Mutating a minibinder against a PadR family transcriptional regulator

Target sequence: MKIGKDLVAAAATPMVLGILAEGDSYGYAILQRVGELSGGELEWSDGMLYPLLHRLERLGHVESSWGASPSGRPRKHYRLSSEGRAAFAEQRRQWTVVSKALQQVWHGHDGGDRKSGTDFFGAPALGGA

Starting binder sequence: DEEEEDEEDEDIRKMKRASIKVFLQIVRLAEYMFKNGKASPKEAKRIIEAAFDNLQYQLKVLN

Backbone model:
Amino acid sequence: MKIGKDLVAAAATPMVLGILAEGDSYGYAILQRVGELSGGELEWSDGMLYPLLHRLERLGHVESSWGASPSGRPRKHYRLSSEGRAAFAEQRRQWTVVSKALQQVWHGHDGGDRKSGTDFFGAPALGGA
Amino acid sequence: DEEEEDEEDEDIRKMKRASIKVFLQIVRLAEYMFKNGKASPKEAKRIIEAAFDNLQYQLKVLN
């Protein structure tokens, strides 16, 4: 099952913050981690990741430094700042609230549907009231 | 004095648009739950506030 592109793009920031909360990393490793965590259902490009990292750095939530790599060439490493860790904690809380709401609808609505049998906009899918 | 988004790359613009769409979907989820007795007014408010705070942060990052 594929995850919709809008959801992928909307979740990109909390994913990056969460990966860096696991430990300092670098761009290629972050891309690999996204694939691992999603079972291959999230596919990110360099064009998505690096502009996001640069903006998080400008905001002061991610910090970078040049560090060693296995090849011996310097490689840019990223880490969360203290403000970035606080931002991640708040992102996790917000998504937990939304996740619990979805689970309530799924379990309280029918219990048997793989997804809510409705779009979650307040009605069964347009054919089912 | 706000600048246009003409210098942003397409991926940033997609992330902004997606964040707004997901926010609207969550608001409608909260409305559905409230109208159908699946959430109290307080619970529906909490869902919307979490979604709004998420959107605000995402737009701040992407600007």

The site is mostly helical, and the 63-residue binder covers it with two helices. The first runs past target G47, M48 and P51, over D6 and A10, and on to a hydrophobic stretch at V98, A101, L102 and V105. The second crosses target V97, Q94 and Q91 and ends near H61, L59 and R55.

All structures here are computed, and every verdict on binding is a prediction drawn from a modeled interface, not a measurement. Each step mutates the template, meaning the best design so far, and is compared with it. Mutations are always in the binder.

Step 1 is A50V, which is predicted to be beneficial. Both alanine and valine at this second-helix position rest on target Q94 and V97, so the extra methyl groups probably fill the same spot more snugly. Nearby, binder D53 is no longer close to the like charge of target E90, while binder N54 loses its packing on target W95 and its backbone hydrogen bond to Q94. V50 goes into the template.

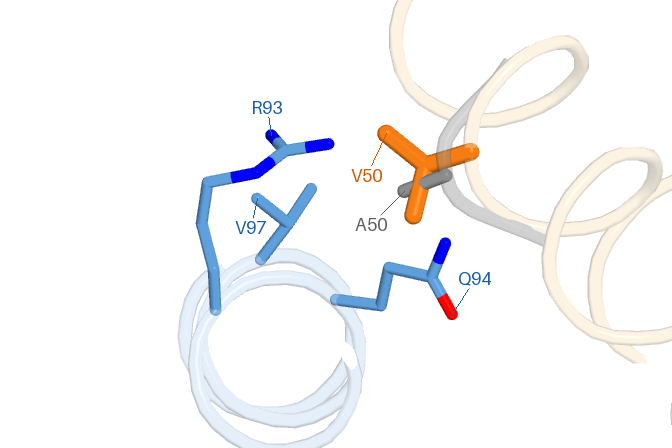
A50V beside target R93, Q94 and V97, with the old side chain in gray, the new one in orange and the target residues in blue. These views use one predicted model apiece and draw its polar contacts as dashes; the description keeps to bonds found in a majority of the models.

Step 2, L29I, comes out behind in the prediction. Leucine reaches from the first helix to target A101, L102 and V105, whereas isoleucine keeps A101 and L102 but misses V105. Branching closer to the backbone seems to suit this patch less well, even though binder Y32 picks up target H109. L29 stays.

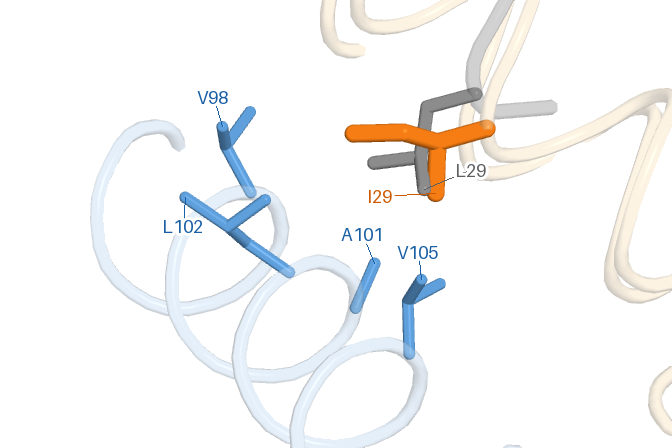
L29I with target V98, A101, L102 and V105.

In step 3, L62N is predicted to diminish binding. At the end of the second helix, leucine's backbone hydrogen bond to target R55 gives way to a hydrogen bond from asparagine. Elsewhere, binder M15 shifts from target M48 to A9, and binder D53 is again near target E90. The polar contact apparently does not pay for the loss of leucine, and the mutation is dropped.

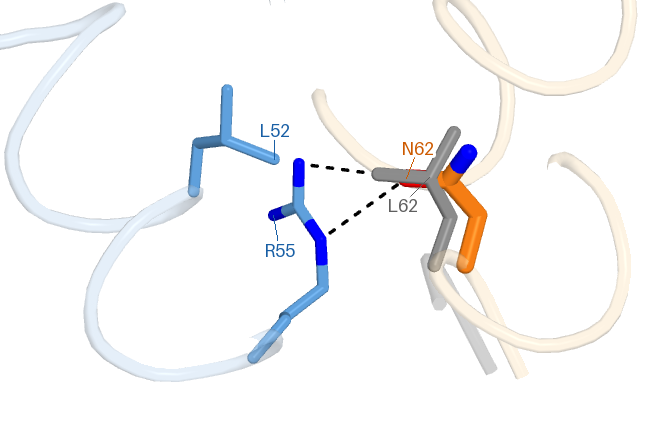
L62N next to target L52 and R55.

D11M, in step 4, is predicted to boost binding. Aspartate, early in the first helix, touches only target G47, while methionine extends to M48 as well. A flexible nonpolar chain is plausibly a better neighbor for these residues than a carboxylate, which is costly to strip of water. Binder N54 also regains target W95, though binder A18 leaves target A9. The template now carries M11 and V50.

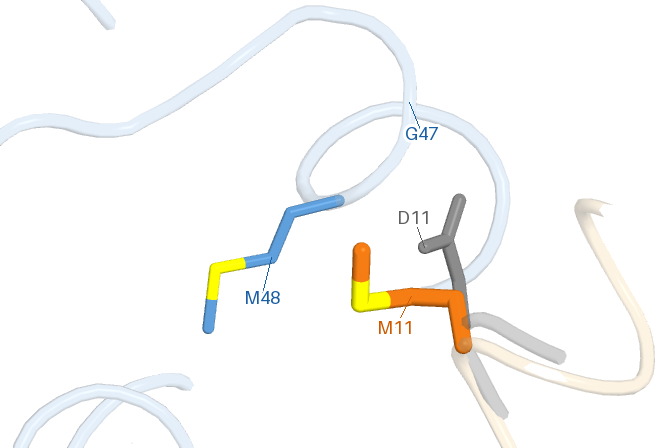
D11M against target G47 and M48.

Step 5 pairs Y32F with Y57R, and the pair is predicted to be deleterious. Binder position 32 packs on target V105 with either ring. The change at 57 is greater: tyrosine hydrogen bonds to target H61 and lies against H61, A87 and Q91, and arginine gives all that up to lean on target E90. That makes Y57R the likelier cause, although neither mutation is tested alone. Both tyrosines stay.

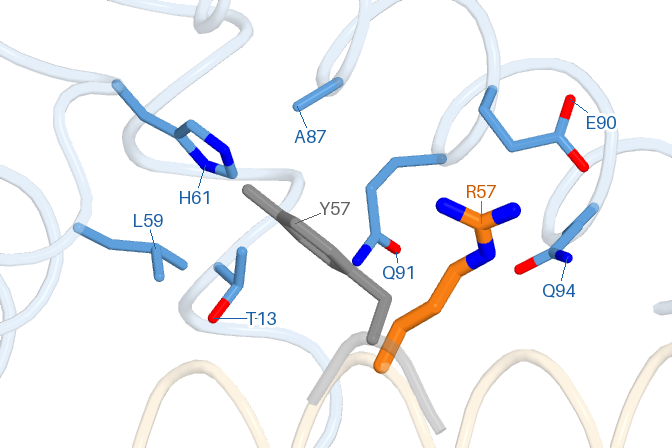
Y57R among target T13, L59, H61, A87, E90, Q91 and Q94.

Step 6 tries L62E, which comes out far behind in the prediction. In the current template leucine only grazes target L52 and R55. Glutamate makes a backbone hydrogen bond to R55 but no salt bridge, and binder N54 loses target W95. These small changes do not explain so large a drop. Taken with L62N, the result suggests that this position prefers a nonpolar side chain, so L62 remains.

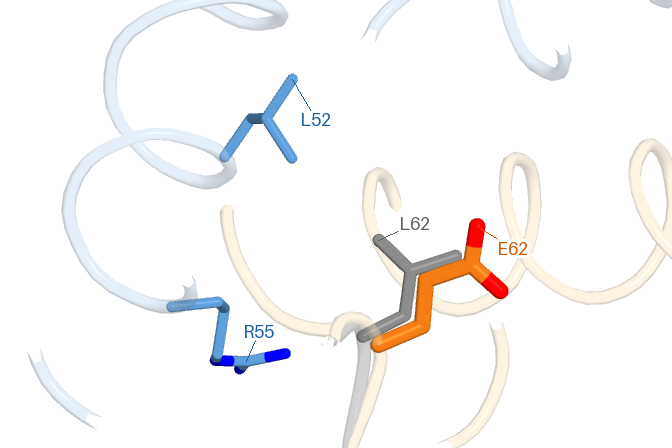
L62E next to target L52 and R55.

N63S, step 7, is predicted to be neutral. The binder's terminal residue makes a backbone hydrogen bond to target R58 as either asparagine or serine, which is probably why the side chain matters little. The template keeps N63.

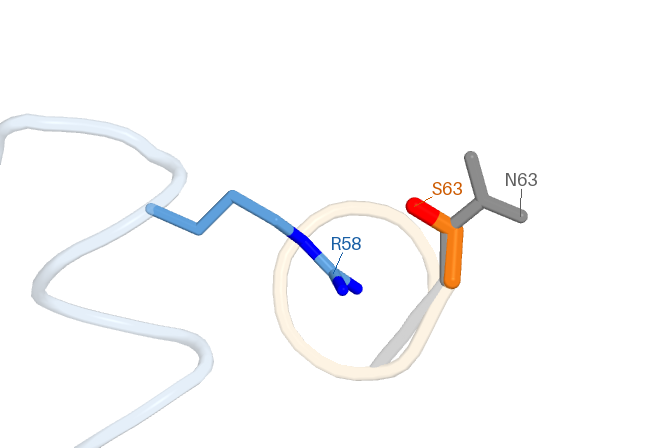
N63S near target R58.

Step 8 combines M11E and V50A and is predicted to weaken binding. Glutamate at 11 touches target G47 but loses M48. Alanine at 50 still meets target Q94 and V97 with less bulk, and binder D53 returns to the vicinity of target E90. The loss cannot be split between the mutations, but it agrees with steps 1 and 4, and the template holds on to M11 and V50.

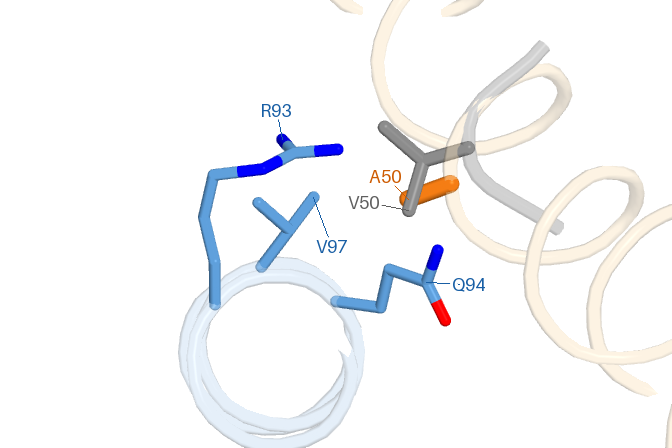
V50A beside target R93, Q94 and V97.

Step 9 brings K14F and Q56A, which together come out ahead in the prediction. Lysine at 14 has no lasting contact with the target, whereas phenylalanine lies against target K5 and A9, where a ring can cover the lysine's hydrocarbon stem and the alanine's methyl group. Binder position 56 makes no consistent contact before or after, and binder L62 recovers its backbone hydrogen bond to target R55. F14 is the more obvious explanation, but alanine favors helices and could contribute too. Both join the template.

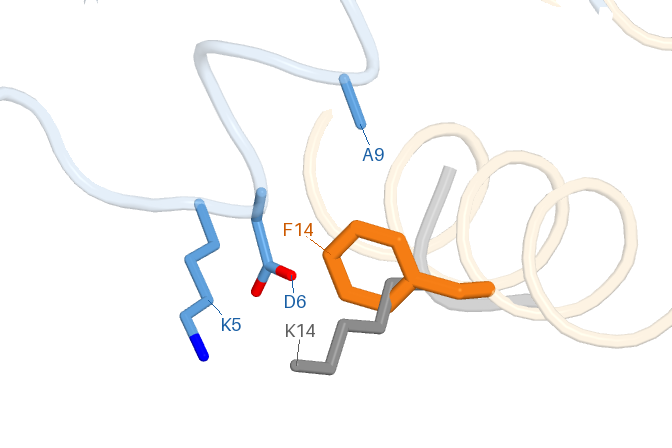
K14F with target K5, D6 and A9.

In step 10, A18R is predicted to be deleterious. Alanine sits against target D6, and arginine adds a salt bridge to D6 and packing on A9. However, binder F14 loses target K5 and A9, and binder M15 loses A9 as well. The long side chain appears to crowd out its neighbors on the first helix, so A18 is kept.

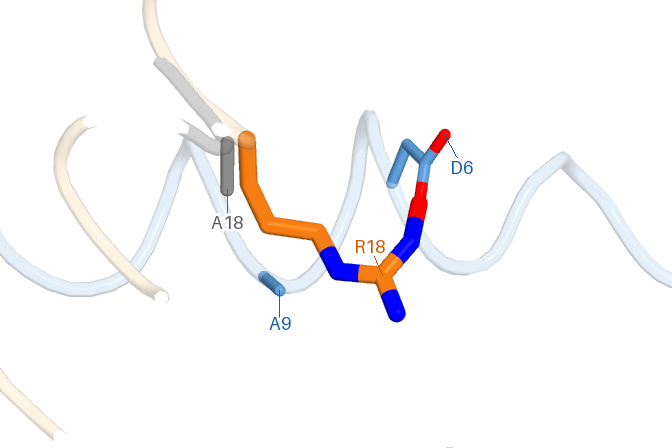
A18R facing target D6 and A9.

Step 11 is R46V, and the prediction is about level. Arginine on the second helix sits near the like charge of target R93, while valine just brushes V97. Any relief from repulsion may be offset elsewhere, since binder I12 loses target P51 and binder L29 loses target V105. The template is unchanged.

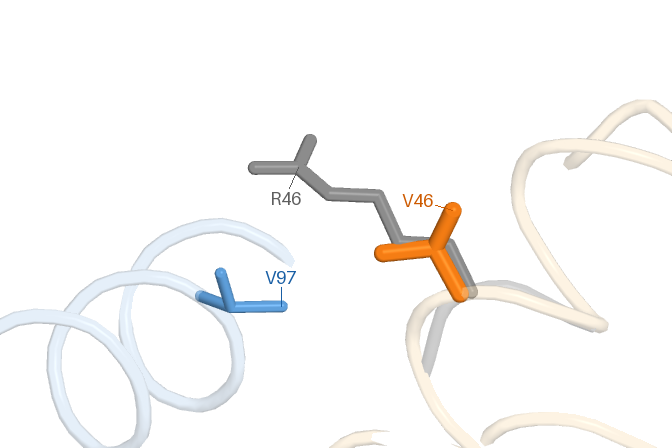
R46V near target V97.

K42R, in step 12, is predicted to be neutral. Neither side chain holds a contact with the target from this second-helix position, and the charge is the same. K42 stays.

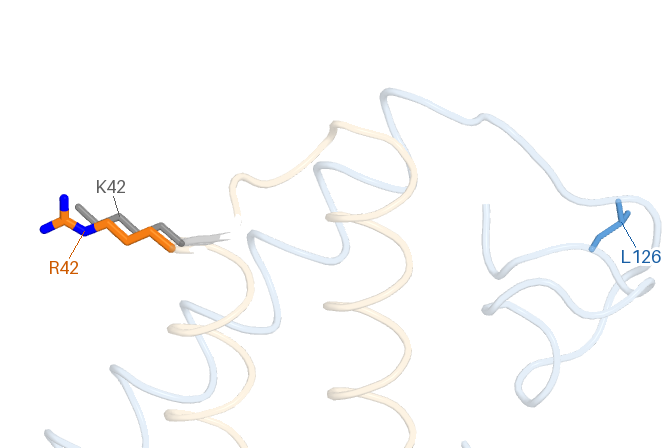
K42R, shown with target L126.

Step 13, A18L, comes out behind in the prediction. Leucine keeps alanine's contact with target D6 and adds A9, but binder F14 comes off target K5, and binder M15 comes off target A9 and M48. A charged and a nonpolar replacement have now disturbed the same neighbors, which points to size as the problem. The template retains A18.

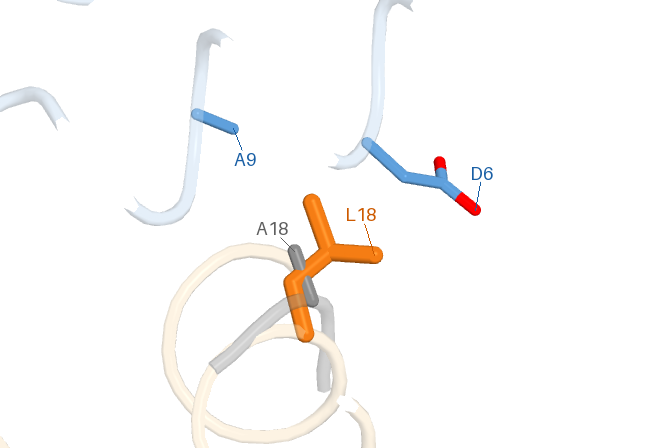
A18L facing target D6 and A9.

With K38R in step 14, predicted binding is essentially unchanged. Lysine in the loop between the binder's helices has no firm partner, while arginine hydrogen bonds to the backbone of target V105 and touches G108. Such contacts at the rim may be worth little because they compete with water. The mutation is not carried forward.

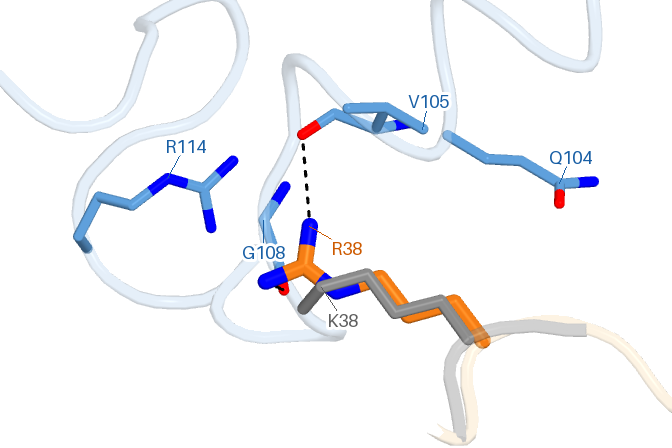
K38R near target Q104, V105, G108 and R114.

Step 15 makes S19H and R46E together and is predicted to be neutral. Histidine on the first helix packs on target A10, which serine hardly reaches. Glutamate removes the like-charge pairing with target R93 but only skims R93 and V97. Binder Q58 gains contacts with target T13 and Q91, while binder F14 and M15 both lose target A9, and M15 also loses L52. Gains and losses may cancel, and neither mutation is kept.

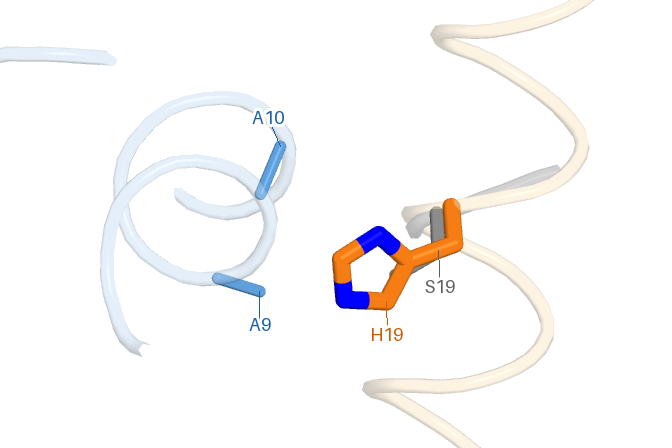
S19H beside target A9 and A10.

In step 16, V22Y with I26A is predicted to diminish binding. On the first helix, valine covers target A10 and isoleucine covers target V98. Tyrosine reaches across to target W95 and V98, and the alanine at 26 falls out of contact. Binder A18 gains target A9 and A10, but binder M15 loses A9 and L52. The ring seems a poor substitute for the two aliphatic side chains, though either mutation could be responsible. V22 and I26 remain.

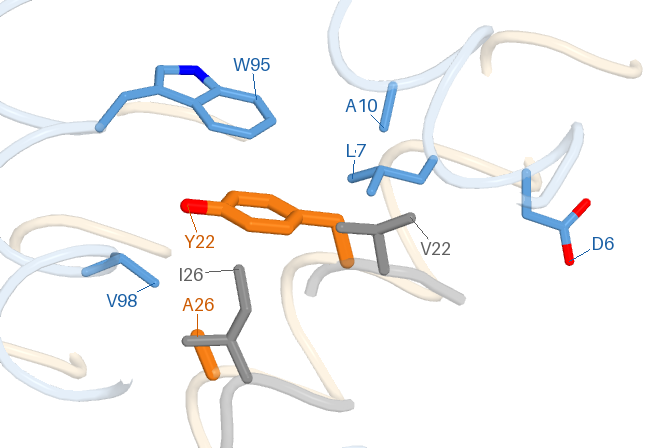
V22Y and I26A with target D6, L7, A10, W95 and V98.

Step 17 applies N63S to the current template, and it is again predicted to be neutral. The backbone hydrogen bond to target R58 persists with either side chain, and N63 is left in place.

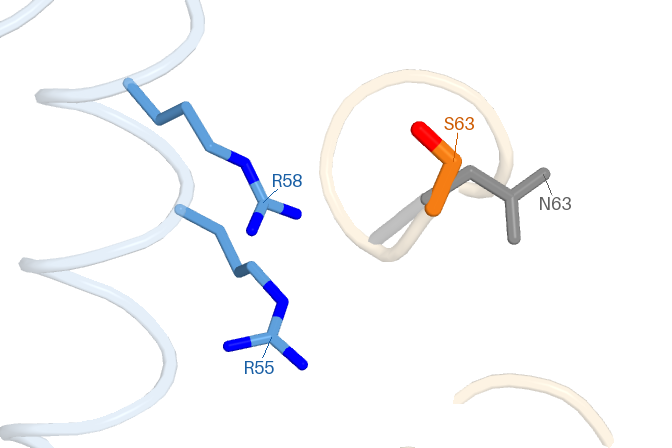
N63S near target R55 and R58.

Step 18 couples S19H with Q58N, and the pair comes out even in the prediction. Histidine again settles on target A10, and the shorter asparagine preserves glutamine's hydrogen bond to target T13. Small losses elsewhere may balance the added packing: binder M15, L29 and N54 let go of target L52, A101 and W95, respectively. Neither mutation enters the template.

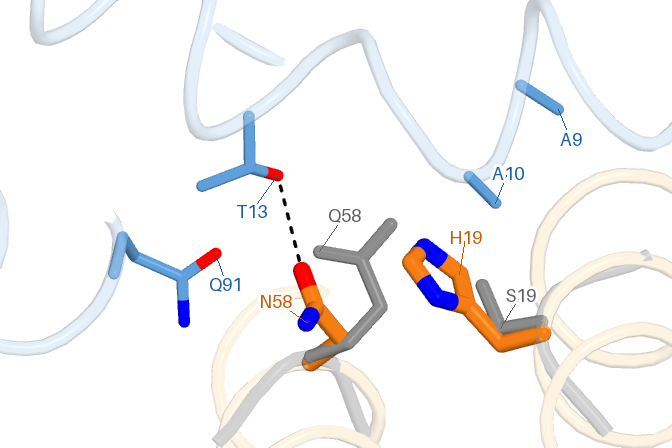
Q58N and S19H with target A9, A10, T13 and Q91.

The best design overall is the template from step 9, carrying D11M, K14F, A50V and Q56A. It comes out far ahead of the starting binder in the prediction, and its interface is modeled with confidence.

Final binder sequence: DEEEEDEEDEMIRFMKRASIKVFLQIVRLAEYMFKNGKASPKEAKRIIEVAFDNLAYQLKVLN

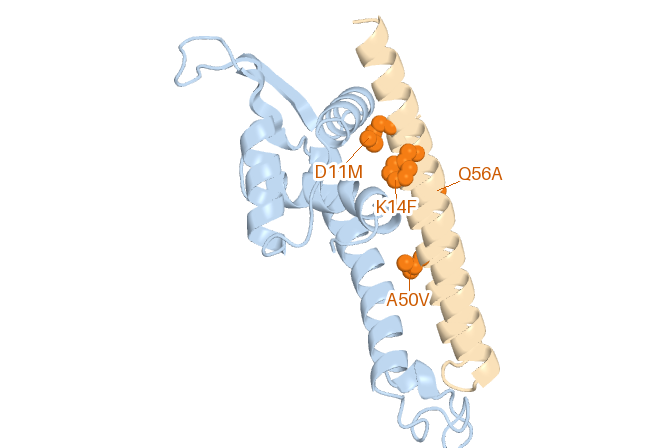
The whole final complex, with the target in pale blue, the binder in pale orange and the side chains that differ from the start as orange spheres.

For this target, the predictions favor well-fitted nonpolar side chains along the binder's first helix. That means methionine at 11 for target G47 and M48, probably an aromatic ring at 14 for target K5 and A9, and room for binder M15 to reach target A9, M48 and L52. Position 18 does best small. Farther along, the models prefer binder V22 and I26 kept as a pair over target A10 and V98, and leucine over isoleucine at 29 for target A101, L102 and V105.

On the second helix, they favor valine at 50 against target Q94 and V97, leucine at 62, and probably tyrosine at 57 by target H61. The modeled interface also includes a salt bridge from binder K21 to target D6, hydrogen bonds from binder N54 to target Q91 and Q94, and packing by binder I12, M33, I47 and V61, none of which is tested by mutation. The substitutions tried at binder positions 19, 38, 42, 46, 58 and 63, some only in pairs, make little predicted difference.

The predictions argue against bulk at 18, acidic residues at 11, and polar residues at 62, especially glutamate. They also give little reason to add a salt bridge or hydrogen bond at the expense of packing that is already there.